Interviewer: The target is a bacterial protein of the gluconate 2-dehydrogenase subunit 3 family, possibly a single domain of it: MTPGALAERRDLLILVLDSLVPASAEFPGAGVVALDHVLAVAAASADLESLLSRGLQVVEEAARANGVSGFAQASPDDRESVLRQVERSHADFFEALVRHTYDGYYGHAVVVTRLGLDPGPLHPRGHRIEAADLPDLSRVTARGPIYRQA

The starting design is a 71-residue minibinder: MRDLSLEELRERFEEIKRSDNPSLEEVAEFMRQVMAFYHENHRELSEEEHEEVHRMGAEAEQMIKRLEAAQ

In silico complex, binder last:
């Protein structure tokens, strides 16, 4: 099996995920947290990989139709408009994307632990995080100082 | 209606938590409503409201996982 077409669109996927769940002062964006999960579930299902890969192509086409060179070059308002358009025209893609984005985001120990929830046996990845193993979330927040600049 | 206010999300979530047997479709729809609300409103939320919305999402995700495991 060749590497999936979705992984070839990794940079676009990061931007779309961050548009769905943007970073804030206290919480990372989904582009950091949910990316590996979305790639992993797509790698396990050819139908899902095809759906998501084609849907991202539609996102780029919609951005260009709105007069920008691509989704990455669109303003925050234009990105929101593009995603609303794609939600209406490609509901199956958007629903699958949203489902796996939140599954990866709210299933991630970094998010669950920050909320004070028990990540234990209720999550497949519910390993207890030791203090030495916690990612340095200050770098995530500082790396994207103002998300509305994107 | 998909475009719930924060107050409506709070009320819907309390209804779901009080239910003896929420369906997977019911909780999944709630999760989509949380996501739509956050996408639309995140720039206007206070720190406390950000945490509240994410807590609703995380708790709904845990319910979804339990319901999926029971199928």
């Amino acid at each position: 099996m060749t590497p999936g077409a979705l992984a070839e669109r990794r940079d676009l996927l990061i931007l779309v995920l961050d548009s769905l769940v943007p970073a804030s002062a206290e919480f990372p964006g989904a582009g950091v947290v949910a990316l590996d999960h979305v790639l992993a579930v797509a790698a396990a299902s050819a139908d899902l990989e095809s759906l998501l890969s084609r849907g991202l192509q539609v996102v780029e086409e919609a951005a260009r139709a709105n007069g920008v060179s691509g989704f990455a070059q669109a303003s925050p308002d234009d990105r929101e408009s593009v995603l609303r358009q794609v939600e209406r025209s490609h509901a199956d893609f958007f629903e699958a994307l949203v489902r796996h984005t939140y599954d990866g985001y709210y299933g991630h120990a970094v998010v669950v632990t920050r909320l004070g929830l028990d990540p234990g046996p209720l999550h497949p990845r519910g390993h207890r995080i030791e203090a030495a193993d916690l990612p340095d979330l200050s770098r995530v927040t500082a790396r994207g100082p103002i998300y509305r600049q994107a | 209606m998909r475009d719930l206010s924060l107050e409506e999300l709070r009320e819907r979530f309390e209804e779901i938590k009080r239910s003896d047997n929420p369906s997977l479709e019911e909780v999944a729809e709630f999760m989509r409503q949380v996501m739509a609300f956050y996408h639309e409103n995140h720039r206007e939320l206070s720190e406390e409201e950000h945490e509240e919305v994410h807590r609703m999402g995380a708790e709904a995700e845990q319910m979804i996982k339990r319901l999926e495991a029971a199928q």

What is the site like?

Designer: It is mostly helical. The target offers a nonpolar surface around L20, V98, Y102 and Y106, flanked by loop residues P22 and F27 and charges such as R84 and D103. The binder meets it with helices 2 and 3. Every structure and binding outcome here is predicted, not measured.

Interviewer: With the start as our parent sequence, assess whether G57M with A58Y damages binding.

Designer: It does; predicted binding suffers badly. On binder helix 3, G57 grazes target Y106 and A58 rests against it. With both enlarged, the binder has no reliable placement. Crowding is plausible, though neither replacement can be blamed alone.

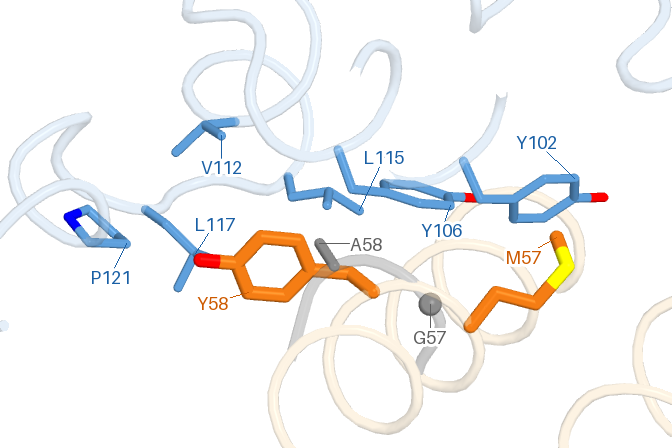
A58Y and G57M are shown with target Y102, Y106 and L115, with old side chains gray, new ones orange and target residues blue. Here and below, any dashes link polar atoms that lie close in one sampled model; the text goes by what most predictions agree on, which may be fewer bonds.

Interviewer: True or false: with Y38G and E51D, the design no longer binds as well as the parent sequence.

Designer: True, it is predicted to bind far less well. Binder Y38 covers target V21 and P22, while binder E51 lies against target F27. Removing the ring and shortening the acid may cost both supports, and no convincing complex emerges.

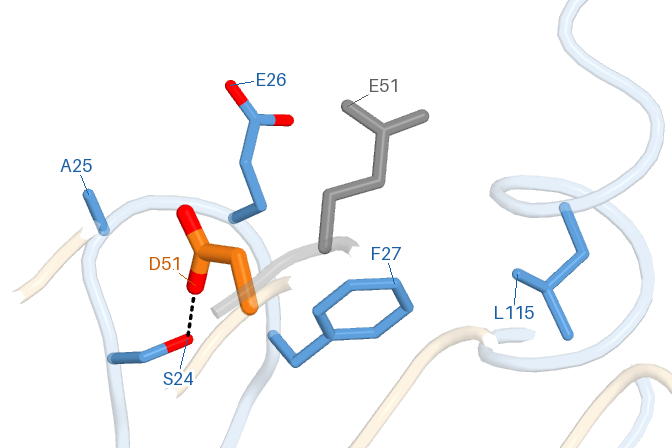
E51D appears with target S24, E26 and F27.

Interviewer: Up, down, or flat: binding after R43V and E51V?

Designer: Sharply down, in the prediction. Binder R43 only brushes target P76 and D77, and binder E51 reaches target F27. Valine may be too short at either position, but the new arrangement is too uncertain to tell.

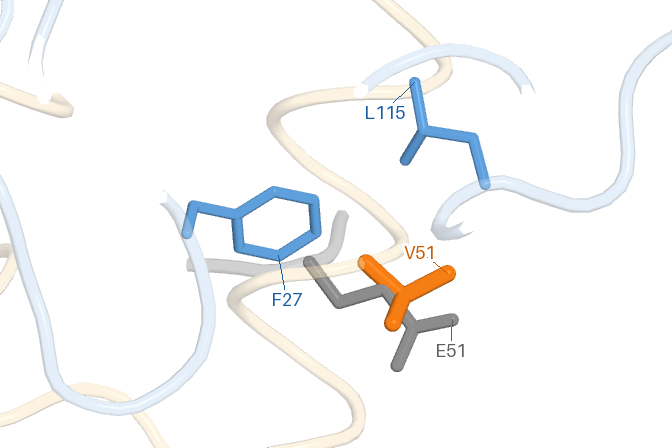
E51V is drawn with target F27 and L115.

Interviewer: Assess whether H54V with R55F damages binding.

Designer: It does; modelled binding suffers greatly. Binder H54 nestles among target F27, Y105, Y106 and L115, hydrogen bonding to Y106. Binder R55 touches target L115 and hydrogen bonds to its backbone. Neither new side chain can make those bonds, which may explain why no dependable pose appears.

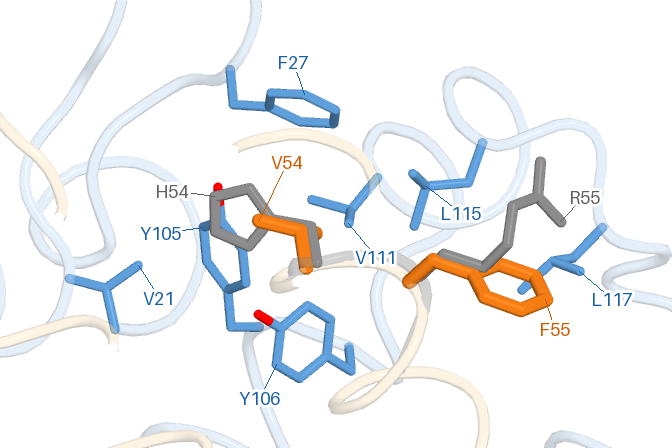
H54V and R55F are overlaid on the parent's pose, with target F27, Y105, Y106 and L115.

Interviewer: True or false: with A36R, binding falls below that of the parent sequence.

Designer: True, it is expected to bind less well. A36, on binder helix 2, has no lasting contact. Arginine forms a salt bridge with target E87 but presses against positively charged target R84. The binder shifts, gaining contacts through M1 and R32 while its M31 leaves target Y106 and its E59 leaves target L117. Repulsion and displacement may outweigh the bridge.

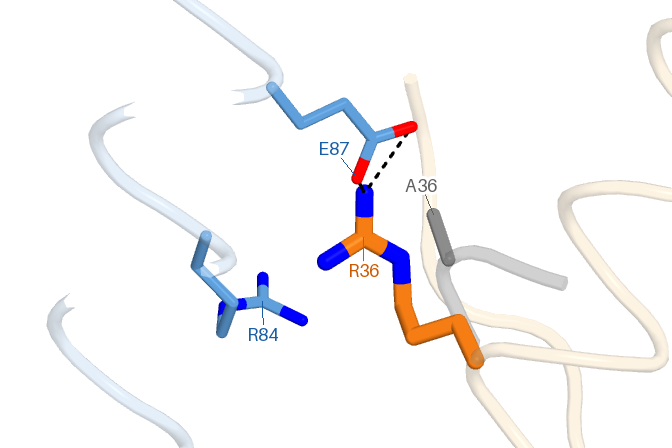
A36R is shown with target R84 and E87.

Interviewer: Up, down, or flat: binding after A36R together with H39R?

Designer: Far up, by prediction, and this becomes the parent sequence. Binder H39 hydrogen bonds to the backbone of target S19. Arginine there instead lies along target S19, L20 and P22 and bridges to target E87, using both its long stem and its charged tip. Binder R36 also bridges to that glutamate, and binder D3 gains a bridge to target R84. Since A36R alone does harm, H39R appears decisive, though it may need its partner.

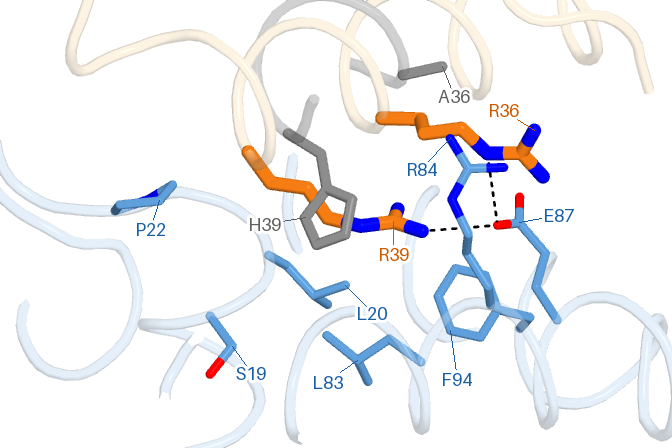
H39R and A36R appear with target S19, L20, P22, R84 and E87.

Interviewer: Assess whether M31L with Q62K damages binding.

Designer: It doesn't; computed binding is stable. Leucine at binder position 31 meets target Y102 as methionine does, and position 62 has no steady partner either way. A tie leaves the parent sequence in place.

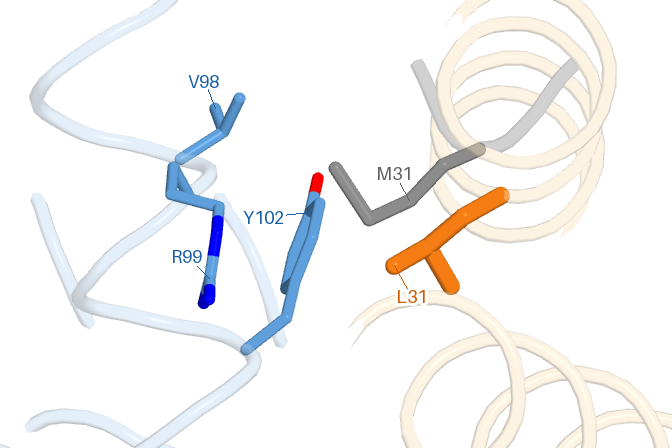
M31L is drawn with target V98, R99 and Y102.

Interviewer: True or false: with D3E, the design binds less well than the parent sequence.

Designer: False; it is predicted to bind about as well. Either acid in this binder loop pairs with target R84, so charge seems to matter more than length.

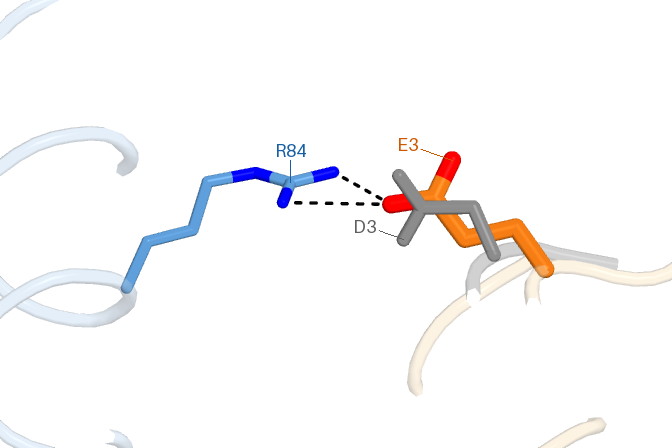
D3E is shown with target R84.

Interviewer: Up, down, or flat: binding after M31V?

Designer: Flat, as modelled. The pose shifts, but valine keeps methionine's contact with target Y102. A smaller nonpolar side chain apparently suffices against that ring.

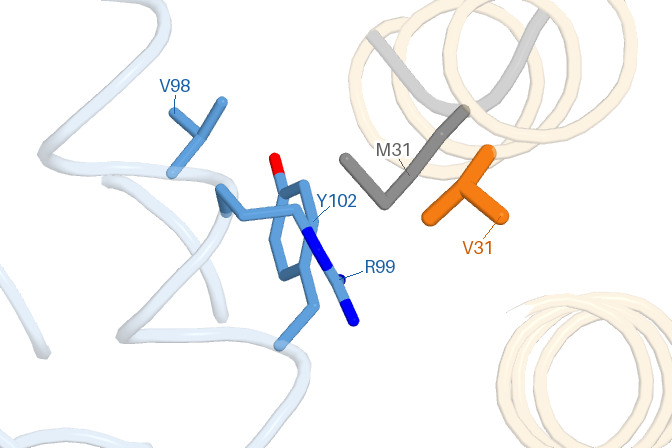
M31V appears with target V98, R99 and Y102.

Interviewer: Does R55Y damage binding?

Designer: It doesn't; predicted binding holds. Tyrosine loses arginine's hydrogen bond to the backbone of target L115 and only skims that residue, while binder I64 picks up target R99. The bond seems dispensable, which casts suspicion on H54V in the earlier pair.

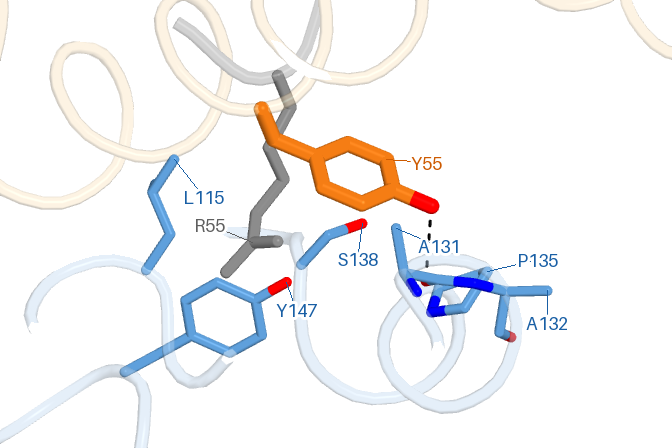
R55Y is drawn with target L115, A131 and A132.

Interviewer: True or false: with E40D and E51K, binding no longer matches the parent sequence.

Designer: False; expected binding is about the same. The shorter acid at binder position 40 stops resting against target E80 but keeps its bridge to target R84. Lysine at 51 gives up a bridge to target R114 yet still lies against target F27.

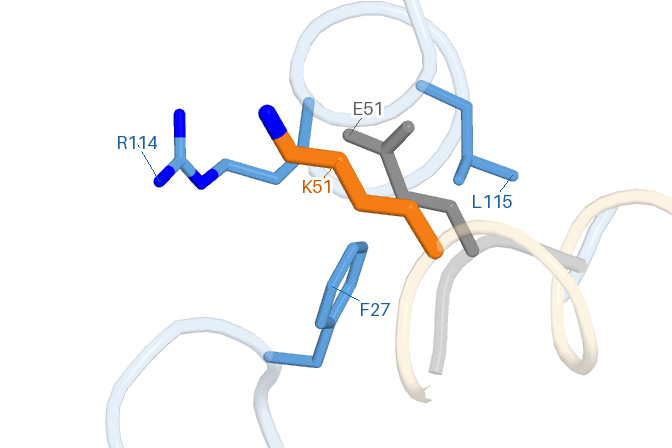
E51K is shown with target F27, R114 and L115.

Interviewer: Up, down, or flat: binding after M35E and Y38F?

Designer: Down, in the prediction. Binder position 35 trades target V21 for V98 while staying on target Y102, and position 38 moves from target P22 to V21. The binder shifts, and its D3 loses target R84. Putting an acid on a nonpolar surface is a likely cost, though the two replacements aren't separated.

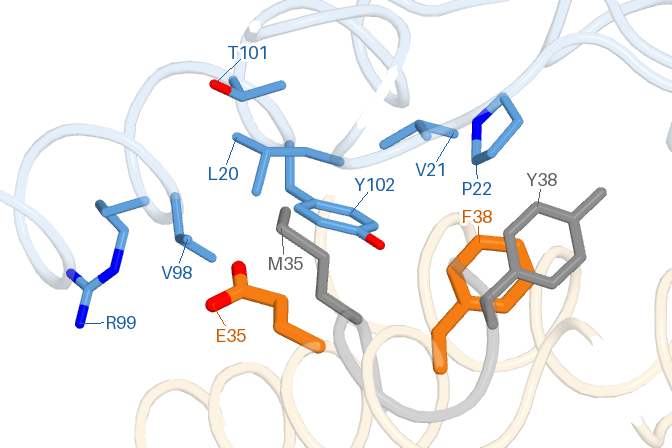
M35E and Y38F appear with target V21, P22, V98 and Y102.

Interviewer: Assess whether R43W damages binding.

Designer: It does; computed binding suffers. In this parent sequence, binder R43 forms a salt bridge with target E80, whereas tryptophan finds no steady partner. Binder R39 takes up that glutamate, apparently without making good the loss.

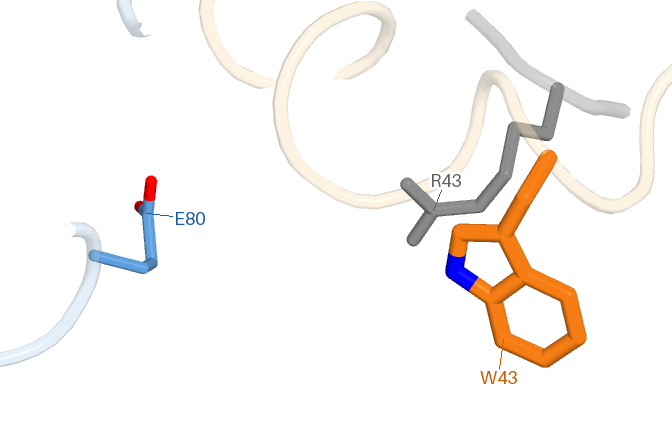
R43W is drawn with target E80.

Interviewer: True or false: with M31K, the design binds less well than the parent sequence.

Designer: True, and the predicted loss is large. Lysine still touches target Y102, but the binder shifts, and its R36 and R39 lose their packing against target R84 and P22, respectively. Since methionine, leucine and valine all serve, the likely trouble is a charge in a nonpolar spot.

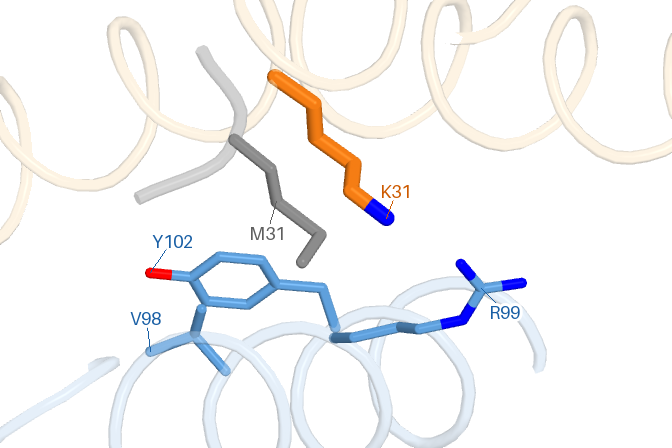
M31K is shown with target V98, R99 and Y102.

Interviewer: Up, down, or flat: binding after A58I and Q62K?

Designer: Flat, by prediction. Isoleucine keeps alanine's contact with target Y106 and adds target L115, while binder position 62 remains unengaged. Binder R43 loses its bridge to target E80, perhaps offsetting the extra packing.

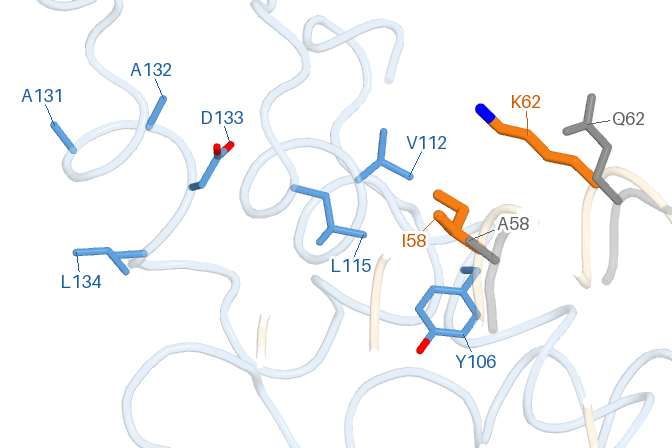
A58I and Q62K appear with target Y106, V112 and L115.

Interviewer: Assess whether M35Y damages binding.

Designer: It does; modelled binding suffers severely. Methionine touches target V21 and Y102, whereas tyrosine reaches target L20, F94, V98 and Y102. However, binder R39 comes away from target L20 and P22 and sits near the like charge of target R84. The bulky ring may win its contacts at its neighbor's expense.

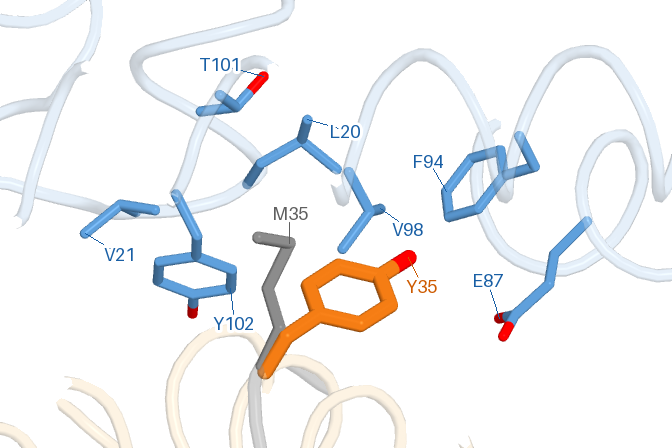
M35Y is drawn with target L20, F94, V98 and Y102.

Interviewer: True or false: with E51K alone, binding falls below that of the parent sequence.

Designer: False; it is predicted to bind better, and becomes the parent sequence. Glutamate touches target F27 and bridges to target R114, whereas lysine lies against target F27 and L115. Binder I64 also gains target Y102. Nonpolar packing may be worth more here than the bridge. The earlier tie suggests that E40D cancels this benefit.

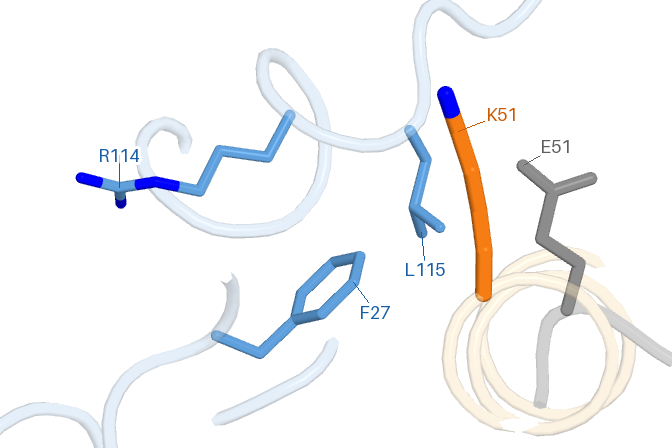
E51K appears with target F27, R114 and L115.

Interviewer: Up, down, or flat: binding after M31K and Q62K?

Designer: Far down, as computed. Binder M31 now touches target Y102 and Y106, and lysine keeps only Y102. Position 62 loses its faint touch on target L117, the pose shifts, and binder E61 stops packing against target D103 and Y106. M31K is the likelier cause, given its earlier effect alone.

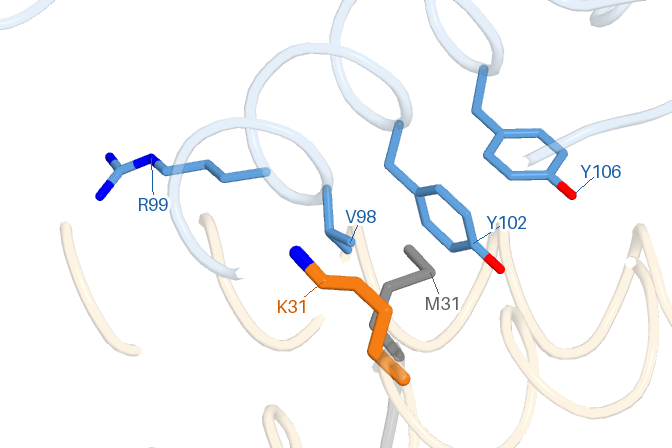
M31K is shown with target V98, Y102 and Y106.

Interviewer: Does N21M damage binding?

Designer: It doesn't; predicted binding is stable. Neither side chain at this binder loop position holds a target contact, and the parent sequence stays.

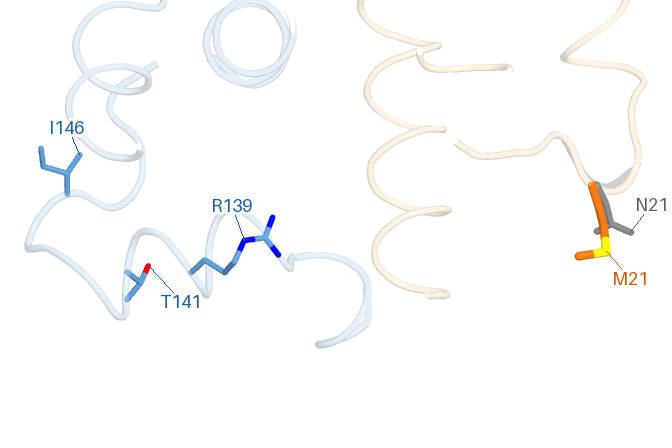
N21M is drawn with target R139, T141 and I146.

Interviewer: Which design comes out best overall?

Designer: The one carrying A36R, H39R and E51K, which has a confidently modelled interface and is predicted to bind far better than the start: MRDLSLEELRERFEEIKRSDNPSLEEVAEFMRQVMRFYRENHRELSEEEHKEVHRMGAEAEQMIKRLEAAQ

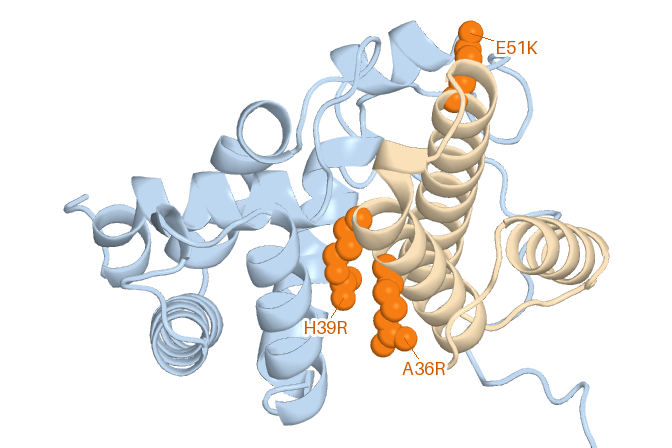
The whole final complex shows the target in pale blue and the binder in pale orange, with A36R, H39R and E51K as orange spheres.

Interviewer: So what does this target want from a binder?

Designer: On binder helix 2, the predictions favor a nonpolar center against target Y102: methionine, leucine or valine at 31, and flexible methionine at 35. Beside it, they favor arginines at 39 and 36 together for target E87, arginine at 43 for target D77 and E80, and acids at 40 and loop position 3 for target R84.

On helix 3, they favor a long side chain at 51, with lysine the best tried, against target F27 and L115. Binder H54 among the target's aromatic rings and binder Y38 over target V21 and P22 look worth keeping, though each is replaced only in pairs.

They disfavor lysine at binder position 31, tyrosine and probably an acid at 35, tryptophan at 43, bulk at 57 and 58 together, and arginine at 36 without its partner at 39.